The target is the bacterial ribosome-associated translation inhibitor RaiA.

Target sequence: MRITARNFELTETLREYISKRLGHLNRYSDHIIDSEIILIEERGQYKGEMIVKVKGRTIKAETKDNDVLKVVDELKDIVIRELKKYEEKLKDHRR

Starting binder sequence: MKVTIQKENKILIGEATLNDDGTATLSFTISERPPGEPLGAPQPQPGPVLFSKTLTVPAKSKSEDFDKFIDEALDIAADYPDGDEIYIRVEDD

Here is the predicted structure of the unmutated complex.
């Protein structure tokens, strides 16, 4: 997954944290075509955007918090929930 | 807590409000999404309301309340398939 940081330093600790949390997406790796997280610092607050592309769908999530690690956790949780619904539809799908 | 889910032609707006009695009211609307802005616009202006749902649940931990709110929003949005893209924004009050 590509990690982009704007207006703050992407520390080794933060990069490691993101990588560990994103390991939870490996369950869905057969479906993931591309993935990216963008983190932006704005006056002591962090905005995060996460983009995950799967066959036939693009999932984008956004949240803000004063704690950049909480932003990453919330984005991961939102995307995993949507990926779970996508996977359920693949198993059940007959138009 | 507020969630906005934008699809090509639909928008869901969800709000969670803590009540005095230890419950939370979750309200959701599905509306038309007018054309003219990219998906993920920061302040979307929803069109006519197509569906609404309100429910009251026991308030629990922040983590459990977040989970319930987001799951319900995504379940409702899934009943309105629309395009190939979904944009989910969560705002904490």

All structures and binding effects described here are computed predictions, and none has been measured.

## Mutant 1

What does D92H do? Binder Asp92 sits in a loop, close to the like-charged target Asp65.

Result: The mutant outperforms the starting design in silico and becomes the parent sequence. His92 hydrogen-bonds to target Glu74 and rests against it. Relief of charge repulsion and this new contact probably both help.

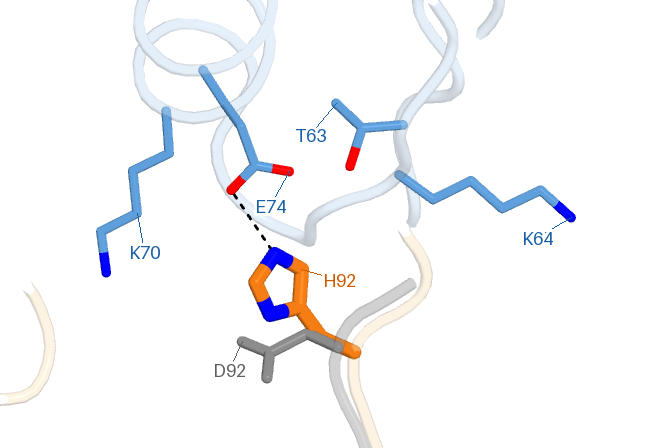
D92H is shown near target Thr63, Lys64, Lys70 and Glu74, with the old side chain gray, the new one orange and target residues blue. These views use one predicted model apiece and draw its polar contacts as dashes; some don't hold up in repeat predictions, and the text doesn't count them.

## Mutant 2

How does I86S+R89Y fare? In the binder's last strand, Ile86 touches target Ile59 and pairs its backbone with Thr58 and Lys60, while Arg89 forms a salt bridge with target Glu62.

Result: By the model, this mutant is far less likely to bind. No reliable bound arrangement emerges. Losing hydrophobic packing and a charge pair together may undermine the strand, but neither substitution can be singled out.

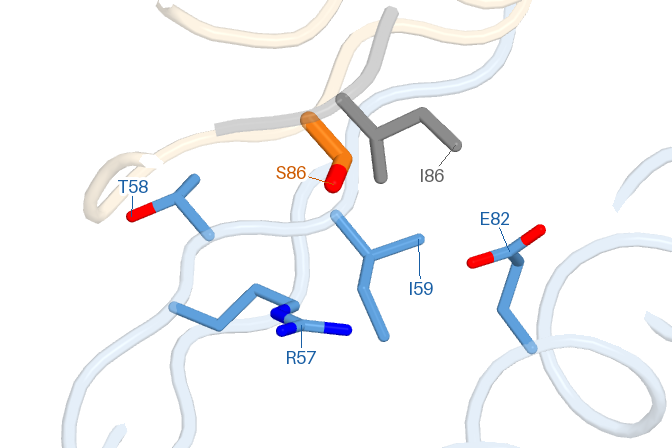
I86S is shown beside target Arg57, Thr58, Ile59 and Glu82.

## Mutant 3

What happens with D67P+V90D? Asp67, in the binder's helix, forms a salt bridge with target Arg81. Binder Val90 lies against target Ile78 and makes backbone hydrogen bonds to Glu62 and Thr63.

Result: The pair is predicted to destabilize the complex severely, and the binder cannot be placed with confidence. Proline may distort the helix, and aspartate beside hydrophobic target Ile78 is probably costly.

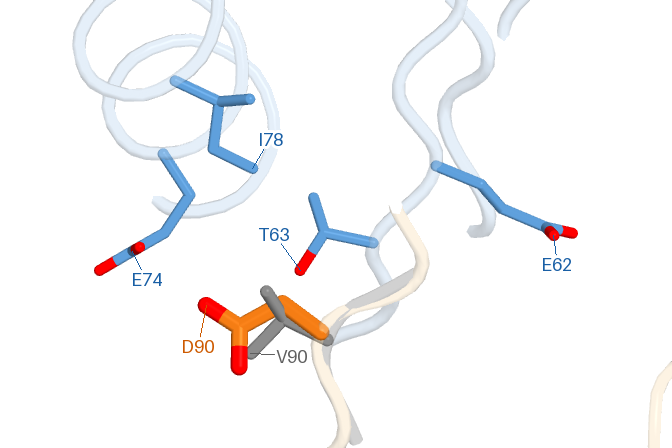
V90D appears with target Glu62, Thr63, Glu74 and Ile78.

## Mutant 4

What about A16S+D65H? Neither binder Ala16, in the second strand, nor Asp65, in the helix, touches the target consistently.

Result: The modelled interaction gets stronger, and both substitutions join D92H in the parent sequence. Neither new residue makes a lasting target contact, although binder Glu85 now leans on target Lys60. The effect may be indirect and cannot be assigned to either substitution.

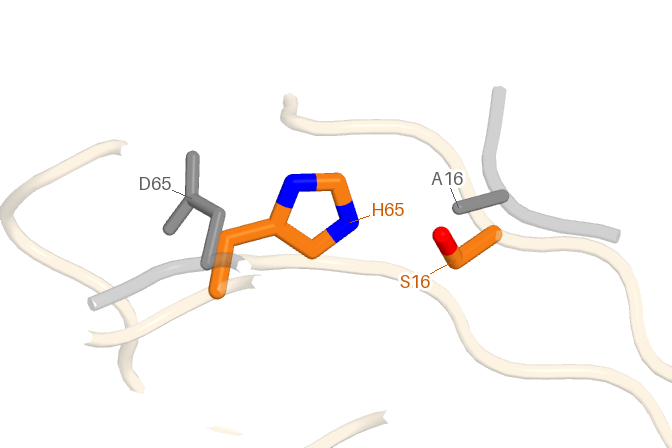
A16S and D65H are shown, with no target residue near enough to draw.

## Mutant 5

What does I70Q change? Ile70, in the binder's helix, only grazes target Arg81.

Result: The mutant is inferior to the parent sequence by the score. Gln70 lies more fully against target Arg81, while binder Glu85 stops packing against target Thr58 and Lys60. A long polar side chain may suit this helix position poorly, but the contacts give no clear cause.

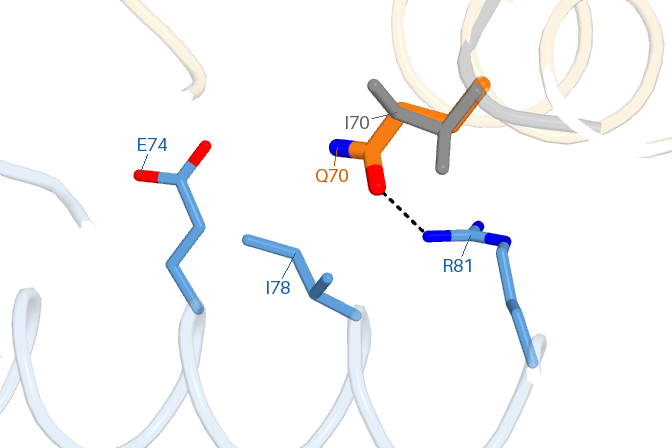
I70Q is drawn with target Glu74, Ile78 and Arg81.

## Mutant 6

How does Y87F compare? Binder Tyr87 rests on target Lys60 and Glu62 and hydrogen-bonds to the latter.

Result: Predicted binding is about the same, so the parent sequence stays. Phe87 keeps the packing without the hydrogen bond, suggesting that the hydroxyl is dispensable. Binder Glu85 loses the same packing as in mutant 5, so that loss need not be harmful.

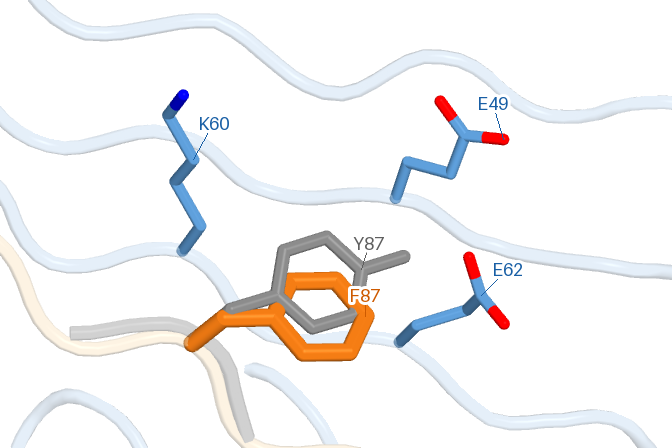
Y87F is shown with target Glu49, Lys60 and Glu62.

## Mutant 7

What comes of I70L+A78S? In the binder's helix, Ile70 brushes target Arg81 and Ala78 brushes target Lys89.

Result: The mutant ties with the parent sequence in silico and is not kept. Leu70 settles against target Ile78 and Arg81, and Ser78 remains marginal. Binder Asp67 gains a backbone hydrogen bond to target Arg81, but Glu85 loses packing.

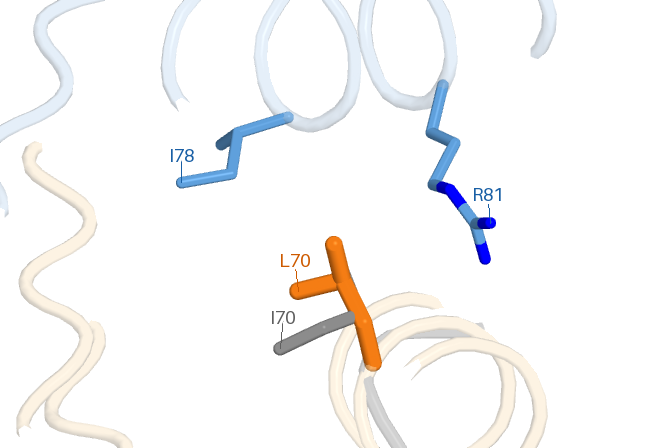
I70L appears beside target Ile78 and Arg81.

## Mutant 8

What is the effect of D20K? Binder Asp20 lies in a loop with no regular target contact.

Result: The modelled interaction hardly changes, and the substitution is dropped. Lys20 also stays clear of the target, which probably explains why reversing the charge matters little.

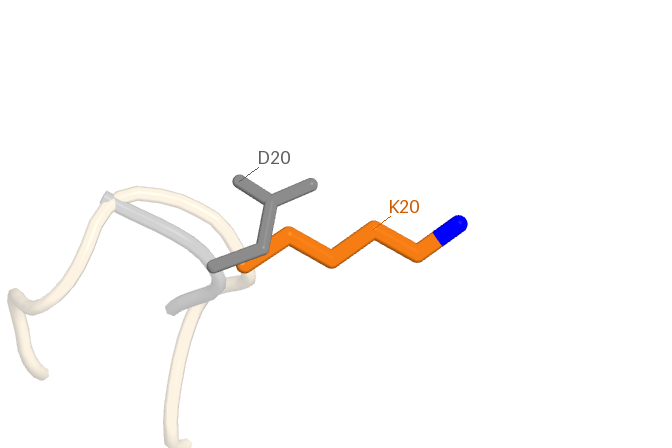
D20K is shown with no target residue in drawing range.

## Mutant 9

How does L74W+Y87Q perform? Leu74, in the binder's helix, lies against target Arg81 and Lys85. Binder Tyr87 covers target Lys60 and Glu62.

Result: The mutant underperforms by a wide margin in silico. Trp74 adds contact with target Ile78 and a hydrogen bond to Glu82. Gln87 still hydrogen-bonds to target Glu62 but no longer packs against it. Binder Asp75 loses its salt bridge to target Lys85, which binder Lys7 now approaches, though binder Asp82 gains one with target Arg57. Tryptophan's bulk may shift the helix, or the missing ring at position 87 may be responsible.

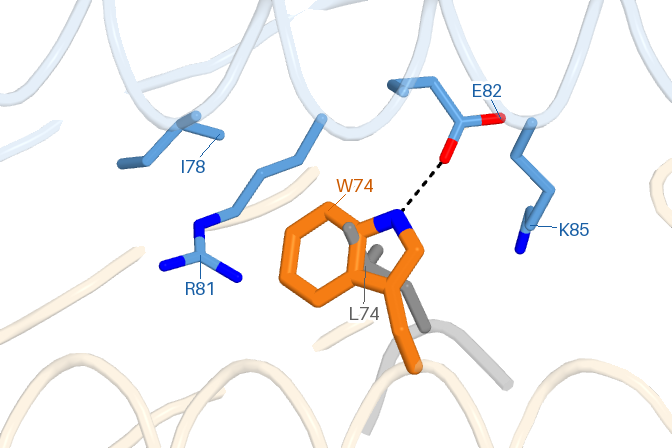
L74W is drawn among target Ile78, Arg81, Glu82 and Lys85.

## Mutant 10

What does A78S do alone? Binder Ala78 has only glancing contact with target Lys89.

Result: By the model, binding is about as likely as before, and Ala78 stays. Ser78 is equally peripheral, so its hydroxyl seems to add nothing.

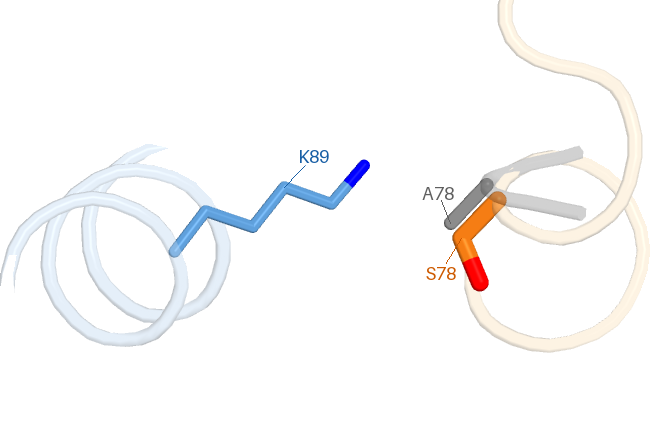
A78S is shown near target Lys89.

## Mutant 11

What follows from D71L+D84I? Asp71, in the binder's helix, forms a salt bridge with target Arg81. Binder loop residue Asp84 touches target Gly56 and pairs its backbone with Thr58.

Result: The modelled interaction gets weaker. Leu71 hardly reaches target Arg81, and Ile84 keeps the backbone bond but leaves Gly56. Binder Val90 slips off target Ile78, and binder Asp67 nears the like-charged target Asp77. These sites may prefer polar residues, though their separate effects are unknown.

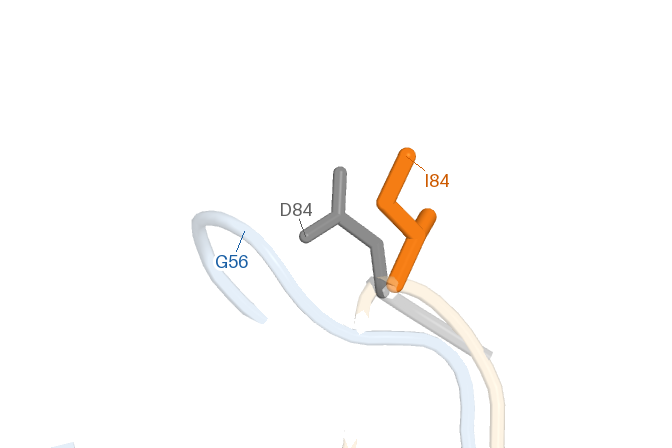
D84I appears next to target Gly56.

## Mutant 12

How does Q6A+I70L turn out? Gln6, in the binder's first strand, has no stable target contact, and Ile70 skims target Arg81.

Result: The mutant is level with the parent sequence by the score and is set aside. Ala6 stays off the interface, while Leu70 again meets target Ile78 and Arg81 and binder Glu85 again loses packing. Extra contact at position 70 appears to bring no net gain.

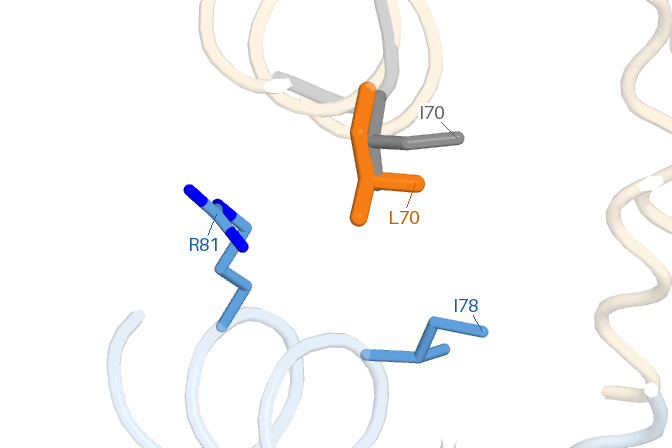
I70L is shown against target Ile78 and Arg81.

## Mutant 13

What does T54K bring? Thr54, in the binder's fourth strand, makes no persistent contact with the target.

Result: The predicted stability of the complex is essentially unchanged, so Thr54 remains. Lys54 finds no target partner either, consistent with a position outside the interface.

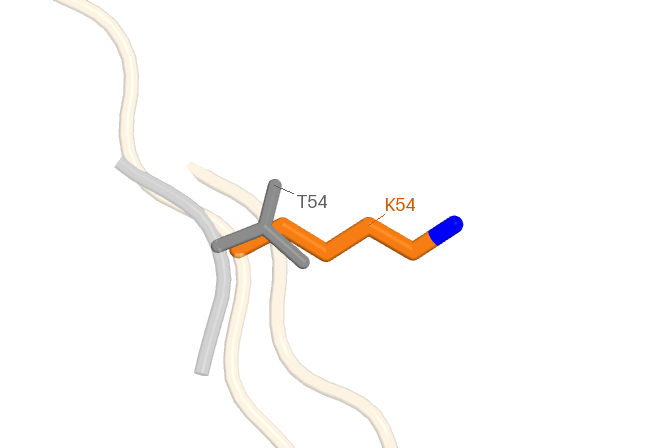
T54K is drawn without target residues, as none is close enough.

## Mutant 14

What happens with D84E? Binder Asp84 rests on target Gly56 and shares a backbone hydrogen bond with Thr58.

Result: The mutant performs much like the parent sequence in silico and is not adopted. Glu84 preserves the charge and both interactions, so the extra length seems easily accommodated.

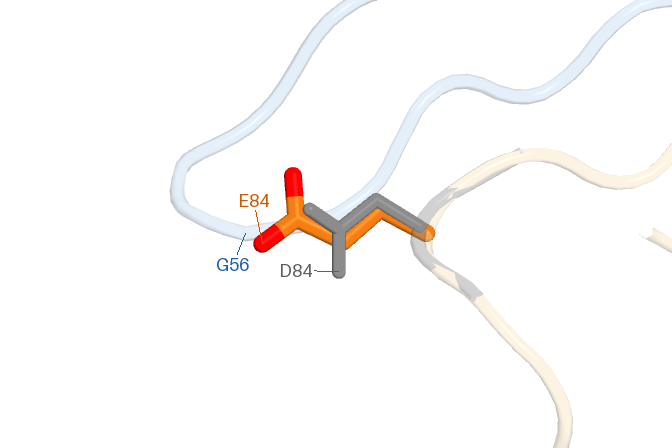
D84E is shown beside target Gly56.

## Mutant 15

How does D71E+R89N fare? Binder Asp71 and Arg89 form salt bridges with target Arg81 and Glu62, respectively.

Result: The modelled interaction holds roughly steady, and the parent sequence stands. Glu71 only brushes target Arg81, while Asn89 hydrogen-bonds to target Glu62. Both salt bridges disappear, as does the one from binder Glu85 to target Lys60. None seems essential, although new packing of binder Leu74 on target Glu82 may compensate.

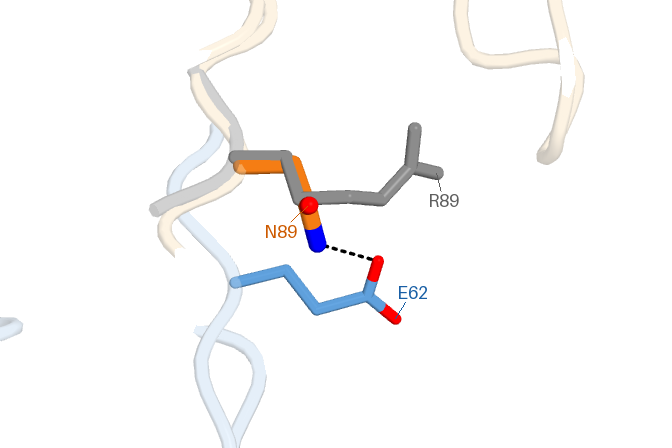
R89N appears with target Glu62.

## Mutant 16

What about D71H+I88Y? Binder Asp71 pairs with the charge of target Arg81. Binder Ile88 sits against target Ile78, its backbone bonded to Lys60 and Glu62.

Result: The mutant is far inferior by the score. His71 makes little contact with target Arg81. Tyr88 keeps the backbone bonds and the Ile78 contact, reaches target Ile59, Ala61 and Glu82, and hydrogen-bonds to Glu82, but binder Asp84 and Glu85 lose packing. Since mutant 15 tolerates losing the Asp71 salt bridge, crowding by tyrosine is a plausible cause, though histidine may contribute.

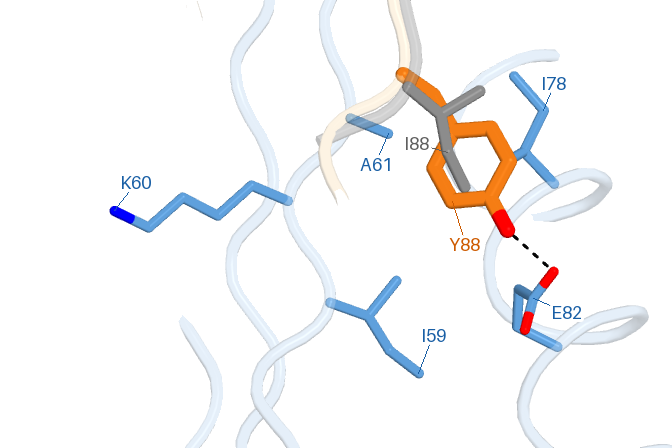
I88Y is drawn among target Ile59, Lys60, Ala61, Ile78 and Glu82.

## Mutant 17

What is the effect of I70T+A78N? Binder Ile70 and Ala78 lie at the fringes of target Arg81 and Lys89, respectively.

Result: Predicted binding barely moves, and neither substitution is retained. Thr70 hydrogen-bonds to target Arg81, while Asn78 hydrogen-bonds to target Glu82 and touches Lys85. These bonds may merely replace bonds to water, or be offset as binder Asp67 nears target Asp77.

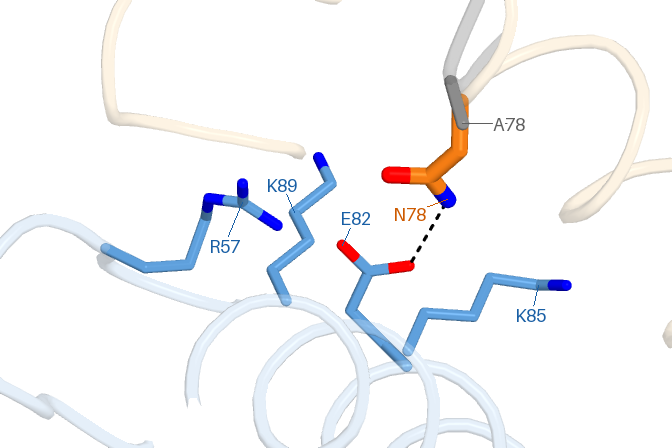
A78N is shown with target Arg57, Glu82, Lys85 and Lys89.

## Mutant 18

What does I86Q do? Binder Ile86 contacts target Ile59 and Glu82, and its backbone pairs with Thr58 and Lys60.

Result: The mutant is on a par with the parent sequence in silico and does not replace it. Gln86 keeps the backbone pairing and trades side-chain packing for a hydrogen bond to target Glu82. This position therefore does not seem to require a hydrophobic residue.

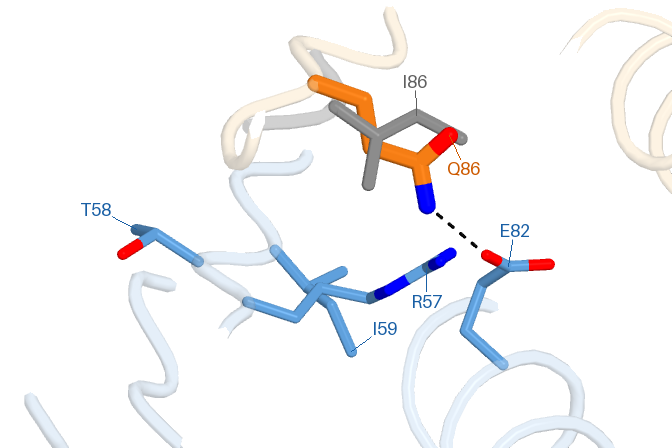
I86Q appears with target Arg57, Thr58, Ile59 and Glu82.

## What does this target want?

The best design is mutant 4, carrying A16S+D65H+D92H, and it is predicted to bind far better than the starting design.

Final binder sequence: MKVTIQKENKILIGESTLNDDGTATLSFTISERPPGEPLGAPQPQPGPVLFSKTLTVPAKSKSEHFDKFIDEALDIAADYPDGDEIYIRVEHD

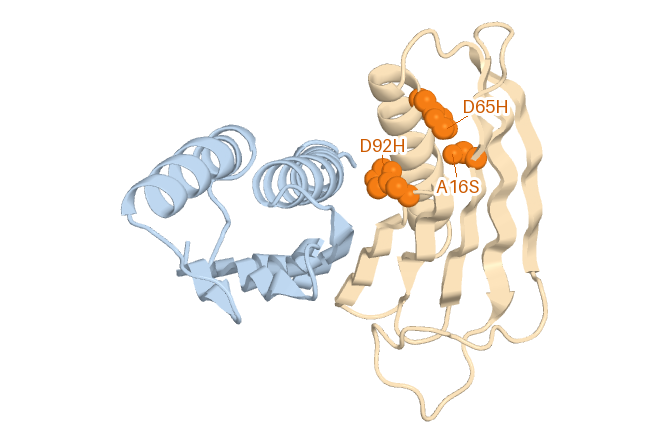
The final complex is shown with the target pale blue, the binder pale orange and the A16S, D65H and D92H side chains as orange spheres.

The predictions favor a binder strand whose positions 84, 86, 88 and 90 pair through the backbone with target Thr58, Lys60 and Glu62. Compact hydrophobic residues at binder positions 88 and 90 cover target Ile78, while position 86 accepts isoleucine or glutamine and position 87 either tyrosine or phenylalanine. At position 92, histidine facing target Glu74 is favored over aspartate near target Asp65. Ser16 and His65 help as a pair, for reasons the contacts leave unclear.

On the binder's helix, Phe66 meets target Glu74 and Leu74 lies against target Arg81 and Lys85. Acidic residues at binder positions 67, 71 and 75 complement those basic side chains, although the salt bridge from 71 appears expendable.

The predictions argue against glutamine at binder position 70. They also suggest caution with large aromatics at 74 or 88, proline at 67, aspartate at 90, I86S+R89Y and D71L+D84I, although all of these appear only in double substitutions. Additional contacts alone do not ensure stronger predicted binding.